# Nanobody Notebook: Reading a Helix and Loop Surface on a Rad21/Rec8-like Domain

## The chemical problem

The target was the C-terminal domain of a Rad21/Rec8-like protein from a percomorph fish. Proteins of this family are subunits of cohesin, the ring complex that holds sister chromatids together.

Target sequence: MLHSHLLDIRTSHVTSFSLQTLCEGNTRSQAAATFFCLLVLKKQQALQLHQSAPYQDVRASPGPTFYHQQSAS

The site was mixed in character. One helical stretch opened with polar and charged residues (R28, S29, Q30), then turned greasy (A32, A33, F35, F36, C37, L39, V40). Beside it lay L49 and a loop containing Q51, P54, Y55 and V58. A binder therefore had to cover nonpolar surface while also satisfying a positive charge and several polar groups.

The binder was a nanobody, numbered sequentially along the chain shown rather than by an antibody scheme.

Starting nanobody: QVQLQESGGGLVQAGDSLRLSCAASGRSISTLAMGWFRQAPGKEREFVAASADGPIYADSVKGRFTISRNNAKNTVYLQMNSLKPEDTAVYYCVAAPRNDDGYYLVGENSHYWGQGTQVTVSS

Predicted starting complex, target first:
């Protein structure tokens, strides 16, 4: 779940996560939904998204507002 | 380069149905993952539905909303049945290109959002 990966960054030494790993075992439609949610978080500047080459794995890491918007709720 | 134009929003009563449309131009929707998000006043934009190889829905709308496509009109639809006041929001269409293997681009201008259409459900 996307929420648990965000908590891992906040509370541990993990500095980023992989879309491919997050969506492991999911359908392509589930992966699309997750990808769109990452785009929303990127638009809000809560996450940065990185891709080493076109159509390769997408990595997400904290953006400028990550710790402003991710309080306990 | 893709442009998305939503339509079909409006003011309805609880229990009514509405059909939202998202007309795409610039690229065939057959090469795109398509989705719908919504944003209620004072809340964050939340996932509603997506279509890639098949549909997927948020739990709050499952069984009431249906996402579908008409490739000939290059248009994606959201059929919303049994509307509730908590469905009141601006609904946004989203599109992202994917390759034949189902992978995405994250580069500048690789994903597209519509301007949104207001849906208001009175009790």
């Amino acid at each position: 779940m996307l929420h648990s990966h965000l908590l891992d960054i906040r509370t541990s030494h993990v500095t980023s996560f992989s879309l491919q790993t997050l969506c492991e075992g999911n359908t392509r439609s589930q992966a699309a939904a997750t990808f769109f949610c990452l785009l929303v978080l990127k638009k809000q500047q809560a996450l940065q998204l990185h891709q080493s080459a076109p159509y390769q794995d997408v990595r997400a890491s904290p953006g400028p507002t990550f710790y402003h918007q991710q309080s306990a709720s | 380069q893709v442009q998305l134009q939503e339509s079909g929003g409006g003011l309805v009563q609880a229990g009514d149905s509405l059909r939202l449309s998202c007309a795409a131009s610039g690229r065939s929707i057959s090469t795109l993952a398509m989705g719908w998000f919504r944003q209620a006043p004072g809340k964050e934009r939340e996932f509603v539905a997506a279509s890639a190889d098949g549909p997927i829905y948020a739990d709050s709308v499952k069984g009431r909303f249906t996402i579908s496509r008409n490739n000939a009109k290059n248009t994606v639809y959201l059929q919303m049945n049994s509307l509730k006041p908590e469905d009141t929001a601006v609904y946004y269409c989203v599109a992202a290109p994917r390759n034949d293997d189902g992978y995405y681009l994250v580069g500048e201008n690789s994903h597209y959002w519509g301007q949104g259409t207001q849906v208001t459900v009175s009790s």

In the starting model, A33, F37, F47 and A50 of the binder lined the greasy helix. D53 formed a salt bridge with target R28, and the long CDR3 reached over to the loop. The structures and binding effects described here are all computed estimates, and only experiments could confirm them.

## CDR2, the CDR3 tip and the CDR1 edge

The first step paired I56L in CDR2 with Y104R in CDR3. I56 had packed against target S29 and Q30. Y104 had rested on A32 and F35, while its backbone hydrogen-bonded to Q51. What the I56L/Y104R variant did to predicted binding, relative to the template, was reduce it by a large margin, so the starting design remained the template. Neither new side chain could be placed dependably. Putting a charge where an aromatic ring had met nonpolar surface may have hurt, but the pair could not be separated.

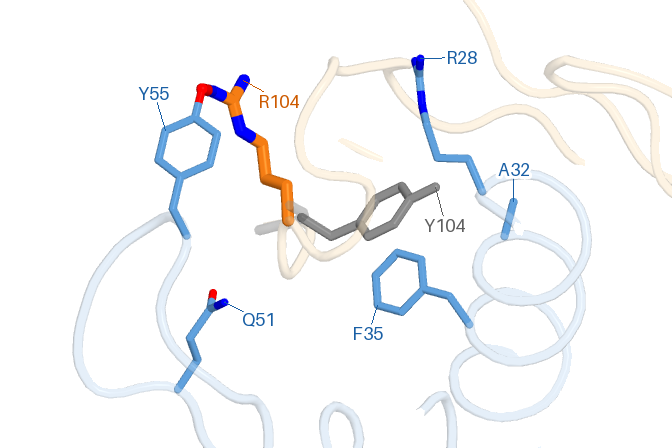
Y104R near target residues R28, A32, F35, Q51 and Y55, with the old side chain in gray, the new one in orange and the target in blue. Here and below, any dashes link polar atoms that lie close in one sampled model; the description keeps to bonds found in a majority of the models.

The next step combined D100R with Y104I, both in CDR3. D100 had made only slight contact with target R28, and Y104 held the place just described. Put simply, D100R/Y104I was predicted to make this binder stick to the target much less tightly, and the template stood. The model again gave no trustworthy position for either residue. Arginine at 100 would bring positive charge towards R28, and isoleucine at 104 would give up the aromatic ring; either could have contributed.

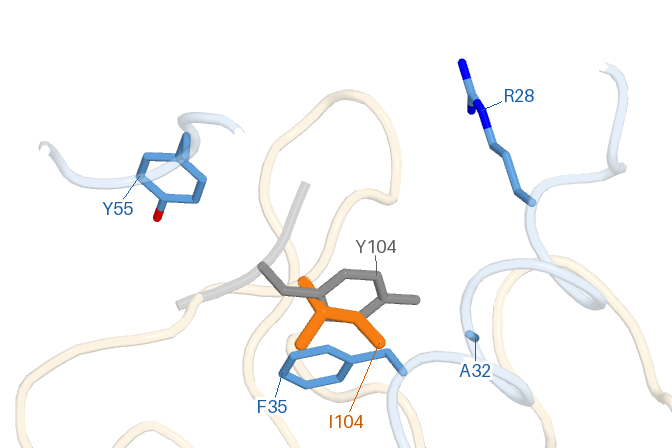
Y104I near target residues R28, A32, F35 and Y55.

G35I moved to CDR1, where G35 had lightly touched target F36. The G35I variant was expected to bind the target less tightly than the template, which was kept. No reliable placement emerged for the isoleucine. A plausible reason is size: a branched side chain had to fit where glycine had none.

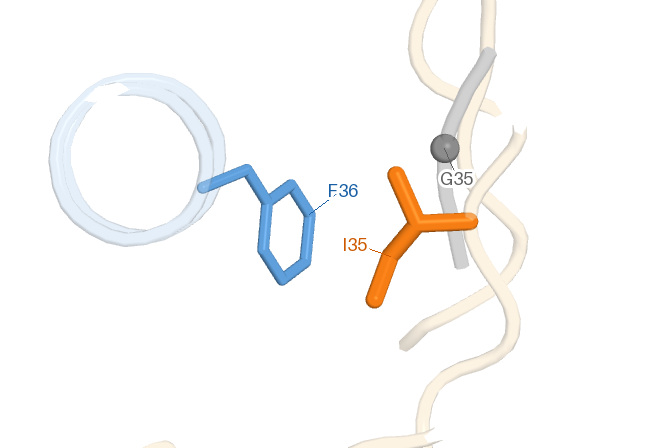
G35I near target residue F36.

## The CDR2 contact with the start of the helix

I56F returned to CDR2 as a single substitution. I56 still lay against S29 and Q30, on the polar shoulder of the target helix. What the I56F variant did to predicted binding, relative to the template, was improve it, and it became the new template. F56 kept both contacts and added A33, although neighbouring A50 no longer packed on F36. The larger aromatic side chain probably covered more of the surface, reaching from the polar shoulder onto the small nonpolar A33.

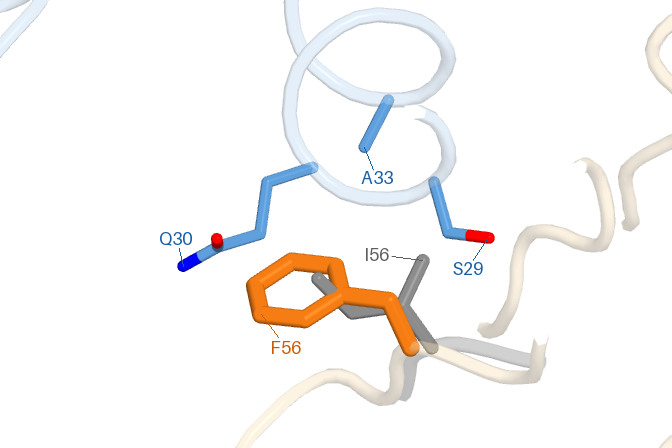
I56F near target residues S29, Q30 and A33.

P97F tested the CDR3 segment facing the target loop, where P97 had only grazed Y55. Put simply, P97F was predicted to make this binder stick to the target about as well as before, so the template was unchanged. F97 also only grazed Y55. Elsewhere, V106 gained packing on F35 and A52 lost its packing on S29. The added ring seems to have found little new surface to cover.

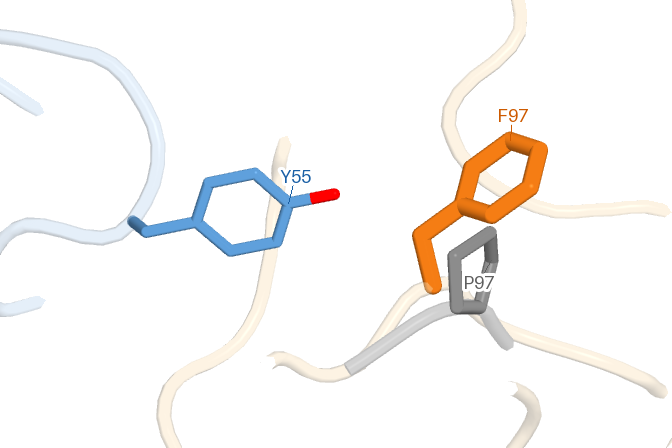
P97F near target residue Y55.

A50E placed an acid in CDR2 at a residue that had packed on target A33. The A50E variant was expected to bind the target far less tightly than the template, which stayed in place. The glutamate had no dependable modelled position. A bulkier, charged side chain was probably a poor match for the tight, nonpolar contact between two alanines.

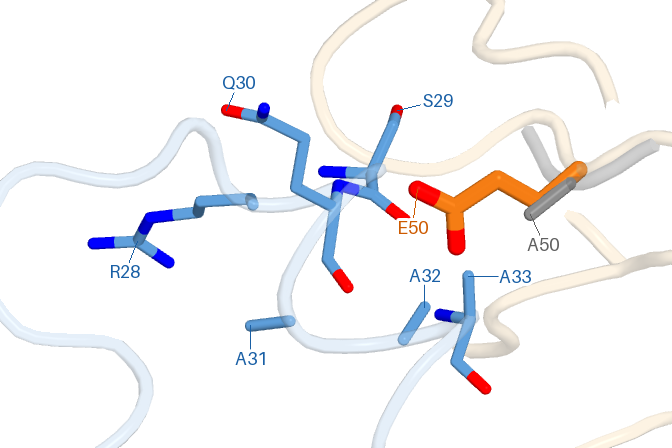
A50E near target residues R28, S29, Q30, A31, A32 and A33, with the variant laid onto the earlier design's pose.

F56K revisited the phenylalanine now carried in the template, which was packing on S29, Q30 and A33. What the F56K variant did to predicted binding, relative to the template, was reduce it greatly, and F56 was retained. Lysine could not be placed with confidence. It is a long side chain, but it lacks the nonpolar ring and carries a positive charge, which likely suited this patch badly.

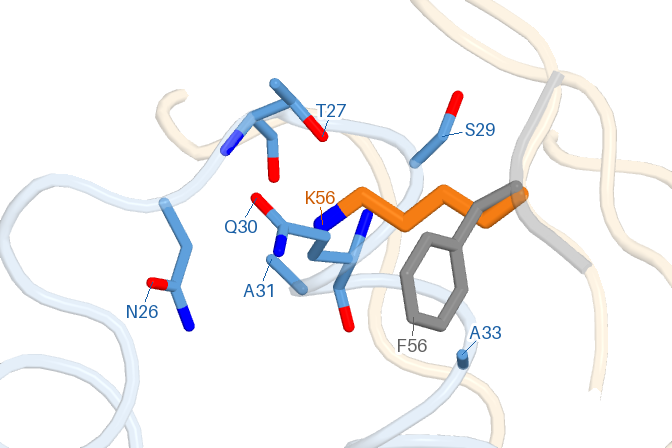
F56K near target residues N26, T27, S29, Q30, A31 and A33, with the variant laid onto the earlier design's pose.

## CDR3 beside R28 and the far helix

D101N removed a negative charge from CDR3 while nearly preserving side-chain size. D101 had lightly touched target R28. Put simply, D101N was predicted to make this binder stick to the target just about as before, and the template was not replaced. N101 touched R28 just as lightly. The charge at 101 therefore appeared to matter little, despite the arginine nearby.

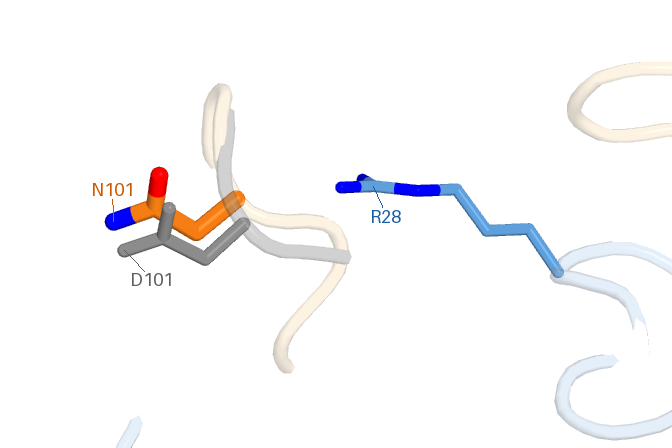
D101N near target residue R28.

S110W lay farther along CDR3, where S110 had made slight contact with target F35 and L39. The S110W variant was expected to bind the target far less tightly than the template, which was kept. W110 settled into no steady contact. A96 also lost its packing on F35, and V106 its packing on L49. The large indole was probably too bulky for this spot and disturbed its neighbours.

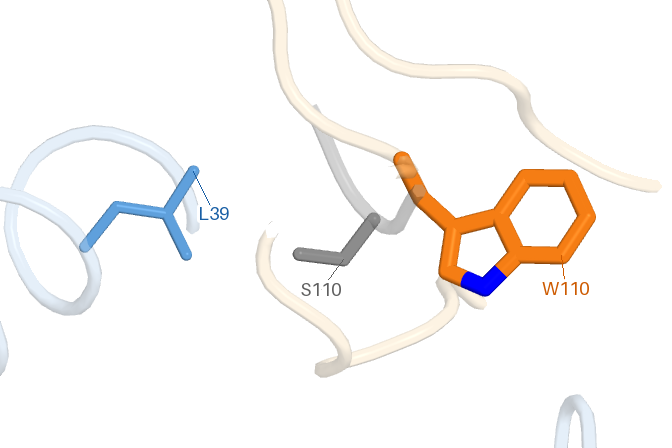
S110W near target residue L39.

D101E kept the acid but lengthened it by one carbon, again starting from a light touch on R28. What the D101E variant did to predicted binding, relative to the template, was improve it, and E101 was carried forward. The listed contact with R28 was as slight as before, so the contacts do not explain the gain. Extra reach towards the arginine is only a possibility.

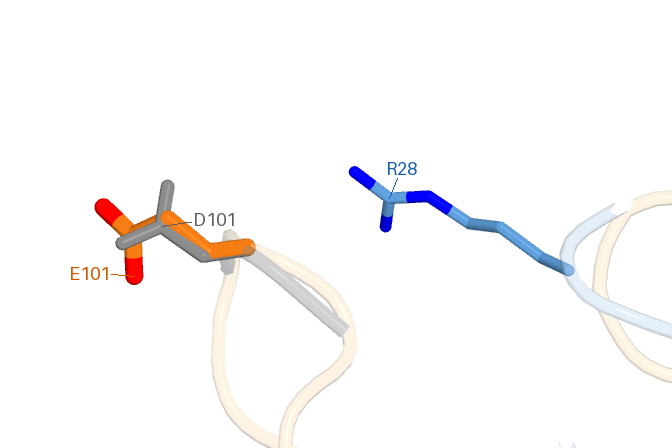
D101E near target residue R28.

The following step paired E101D, which restored the original aspartate, with Y103R. E101 had lightly touched R28. Y103 had hydrogen-bonded to target Q20 and packed on Q20 and Y55. Put simply, E101D/Y103R was predicted to make this binder stick to the target more tightly, and the pair became the new template. R103 kept the hydrogen bond to Q20 and the packing on Y55, but not the packing on Q20; D101 still only brushed R28. Arginine can offer both hydrogen bonding and a flat surface to an aromatic ring, which may be why it suited this spot. With aspartate restored, the new template differed from the I56F design only by Y103R, so the two successive gains together point to the arginine.

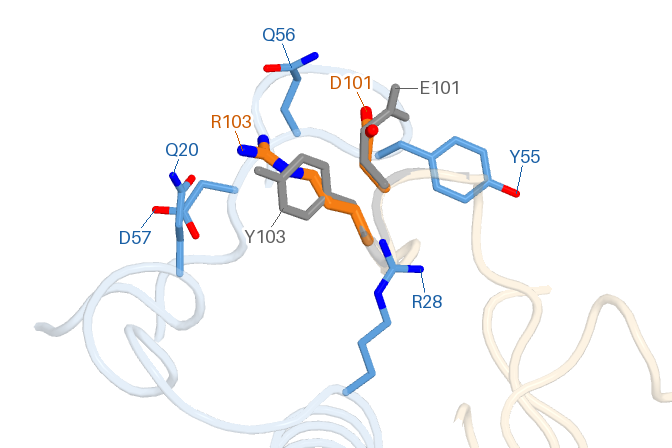
Y103R and E101D near target residues Q20, R28, Y55, Q56 and D57.

## The CDR3 turn and its loop contacts

G102L changed the glycine between those two residues, which had lightly touched target R28. The G102L variant was expected to bind the target far less tightly than the template, which was left as it was. The leucine had no trustworthy modelled position. Bulk where there had been no side chain may have upset this part of CDR3.

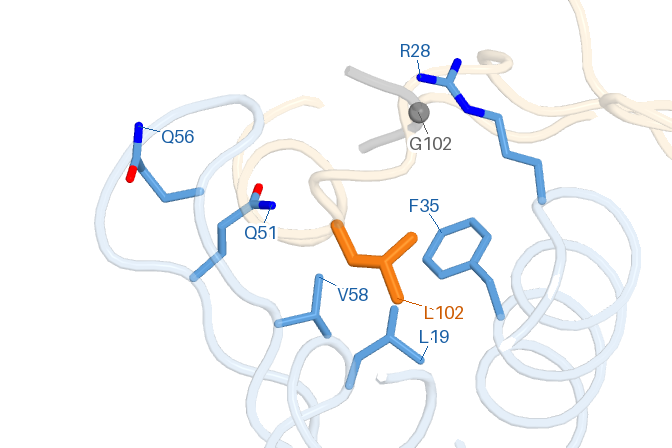
G102L near target residues L19, R28, F35, Q51, Q56 and V58, with the variant laid onto the earlier design's pose.

L105Y altered a CDR3 residue that had packed on P54 and Y55 in the target loop. What the L105Y variant did to predicted binding, relative to the template, was reduce it by a wide margin, and L105 was kept. Y105 still packed on P54 and Y55. The backbones of A52 and G54 gained hydrogen bonds to S29, and V106 gained packing on F35, but P55 lost its backbone hydrogen bond to S29 and R103 lost its bond to Q20. The larger ring may have cost more by disturbing R103 than it gained locally.

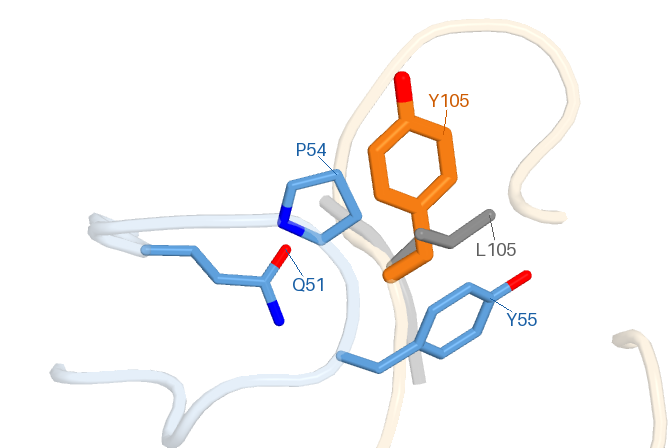
L105Y near target residues Q51, P54 and Y55.

F56I was then combined with P97Y. F56 had covered S29, Q30 and A33, while P97 had barely met Y55. Put simply, F56I/P97Y was predicted to make this binder stick to the target less tightly, so the template held. I56 lost A33, and Y97 still barely met Y55. A50 exchanged packing on A33 for F36, V106 gained F35, and G54 gained a backbone hydrogen bond to S29, while A52 lost its packing on R28 and S29. Reduced nonpolar coverage at 56 is a likely contributor, though P97Y was not tested alone.

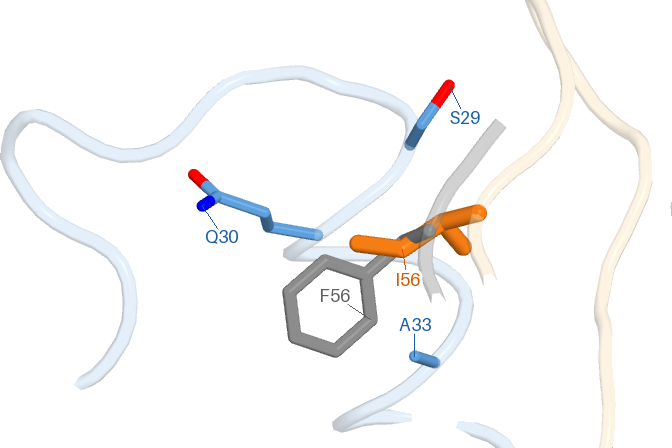
F56I near target residues S29, Q30 and A33.

Y104S isolated the CDR3 tyrosine that had packed on A32 and F35, with its backbone bonded to Q51. The Y104S variant was expected to bind the target far less tightly than the template, which remained. The serine could not be placed reliably. Losing the aromatic surface over A32 and F35 is the simplest explanation.

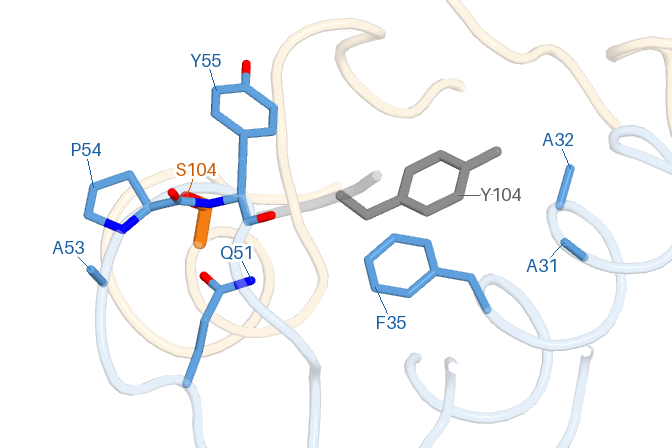
Y104S near target residues A31, A32, F35, Q51, A53, P54 and Y55, with the variant laid onto the earlier design's pose.

G102Q gave the same glycine a polar side chain, again beginning from a light touch on R28. What the G102Q variant did to predicted binding, relative to the template, was reduce it, and G102 was kept. Q102 did pack on R28, R98 no longer sat near that like charge, and the backbones of A52 and G54 gained hydrogen bonds to S29. However, the backbone bonds from D100 to R28 and from P55 to S29 were lost. Adding any side chain here may have shifted the CDR3 backbone.

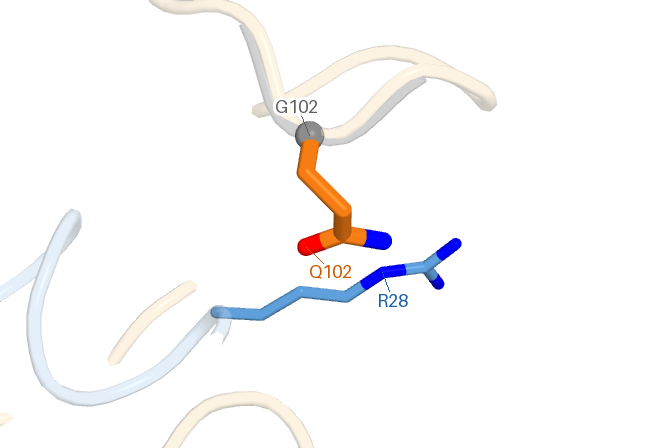
G102Q near target residue R28.

D101S shortened the side chain at 101 and removed its charge; D101 had lightly touched R28. Put simply, D101S was predicted to make this binder stick to the target less tightly, and the template was retained. S101 made the same light contact, so the contacts do not account for the drop. Since asparagine had been tolerated here, lost size is a likelier cause than lost charge.

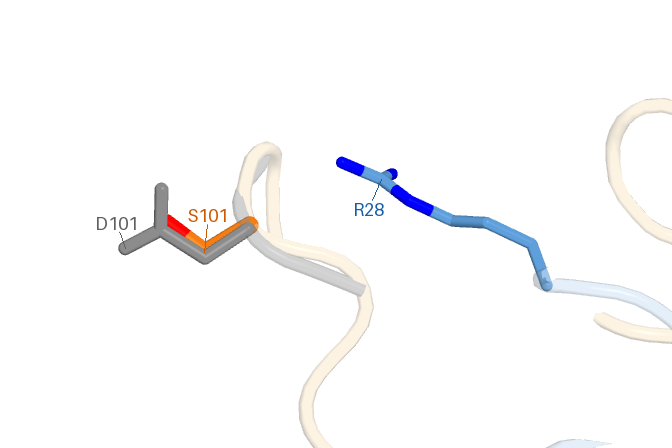
D101S near target residue R28.

## The design that emerged

The best design overall was the template set by the E101D/Y103R step. It differed from the starting nanobody by I56F and Y103R, and its predicted binding was far better, although confidence in the modelled interface was only moderate.

Final nanobody: QVQLQESGGGLVQAGDSLRLSCAASGRSISTLAMGWFRQAPGKEREFVAASADGPFYADSVKGRFTISRNNAKNTVYLQMNSLKPEDTAVYYCVAAPRNDDGRYLVGENSHYWGQGTQVTVSS

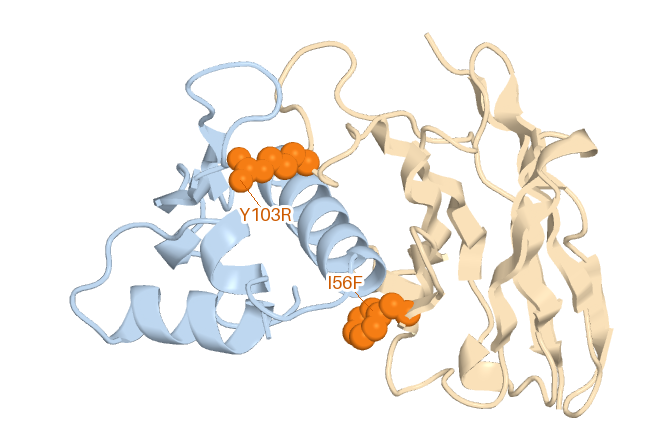
The whole final complex, with the target in pale blue, the binder in pale orange and the side chains that differ from the start as orange spheres.

## What this target wants from a binder

The predictions favor a broad aromatic side chain at 56, where phenylalanine covers S29, Q30 and A33; isoleucine did less well and lysine much worse. They also favor a small, nonpolar residue at 50 against A33, since glutamate fared badly. At 104, tyrosine over A32 and F35 looks central: serine alone was costly, and both paired replacements also failed to help.

On the loop side, leucine at 105 suits P54 and Y55 better than tyrosine did. Arginine at 103 can serve Q20 and Y55 together, though its benefit is inferred across two steps. Near R28, position 101 accepts aspartate or asparagine, may gain from glutamate, and appears to lose with serine. D53 supplies the modelled salt bridge to R28, but no substitution tested it.

The predictions advise against adding side chains at G35 or G102, or a tryptophan at S110. Position 97 offers little leverage: phenylalanine was neutral there, and tyrosine was seen only alongside F56I. The broad lesson is to cover the greasy helix with well-fitted nonpolar and aromatic groups, keep the tight spots small, and reserve polar reach for Q20 and the R28 end.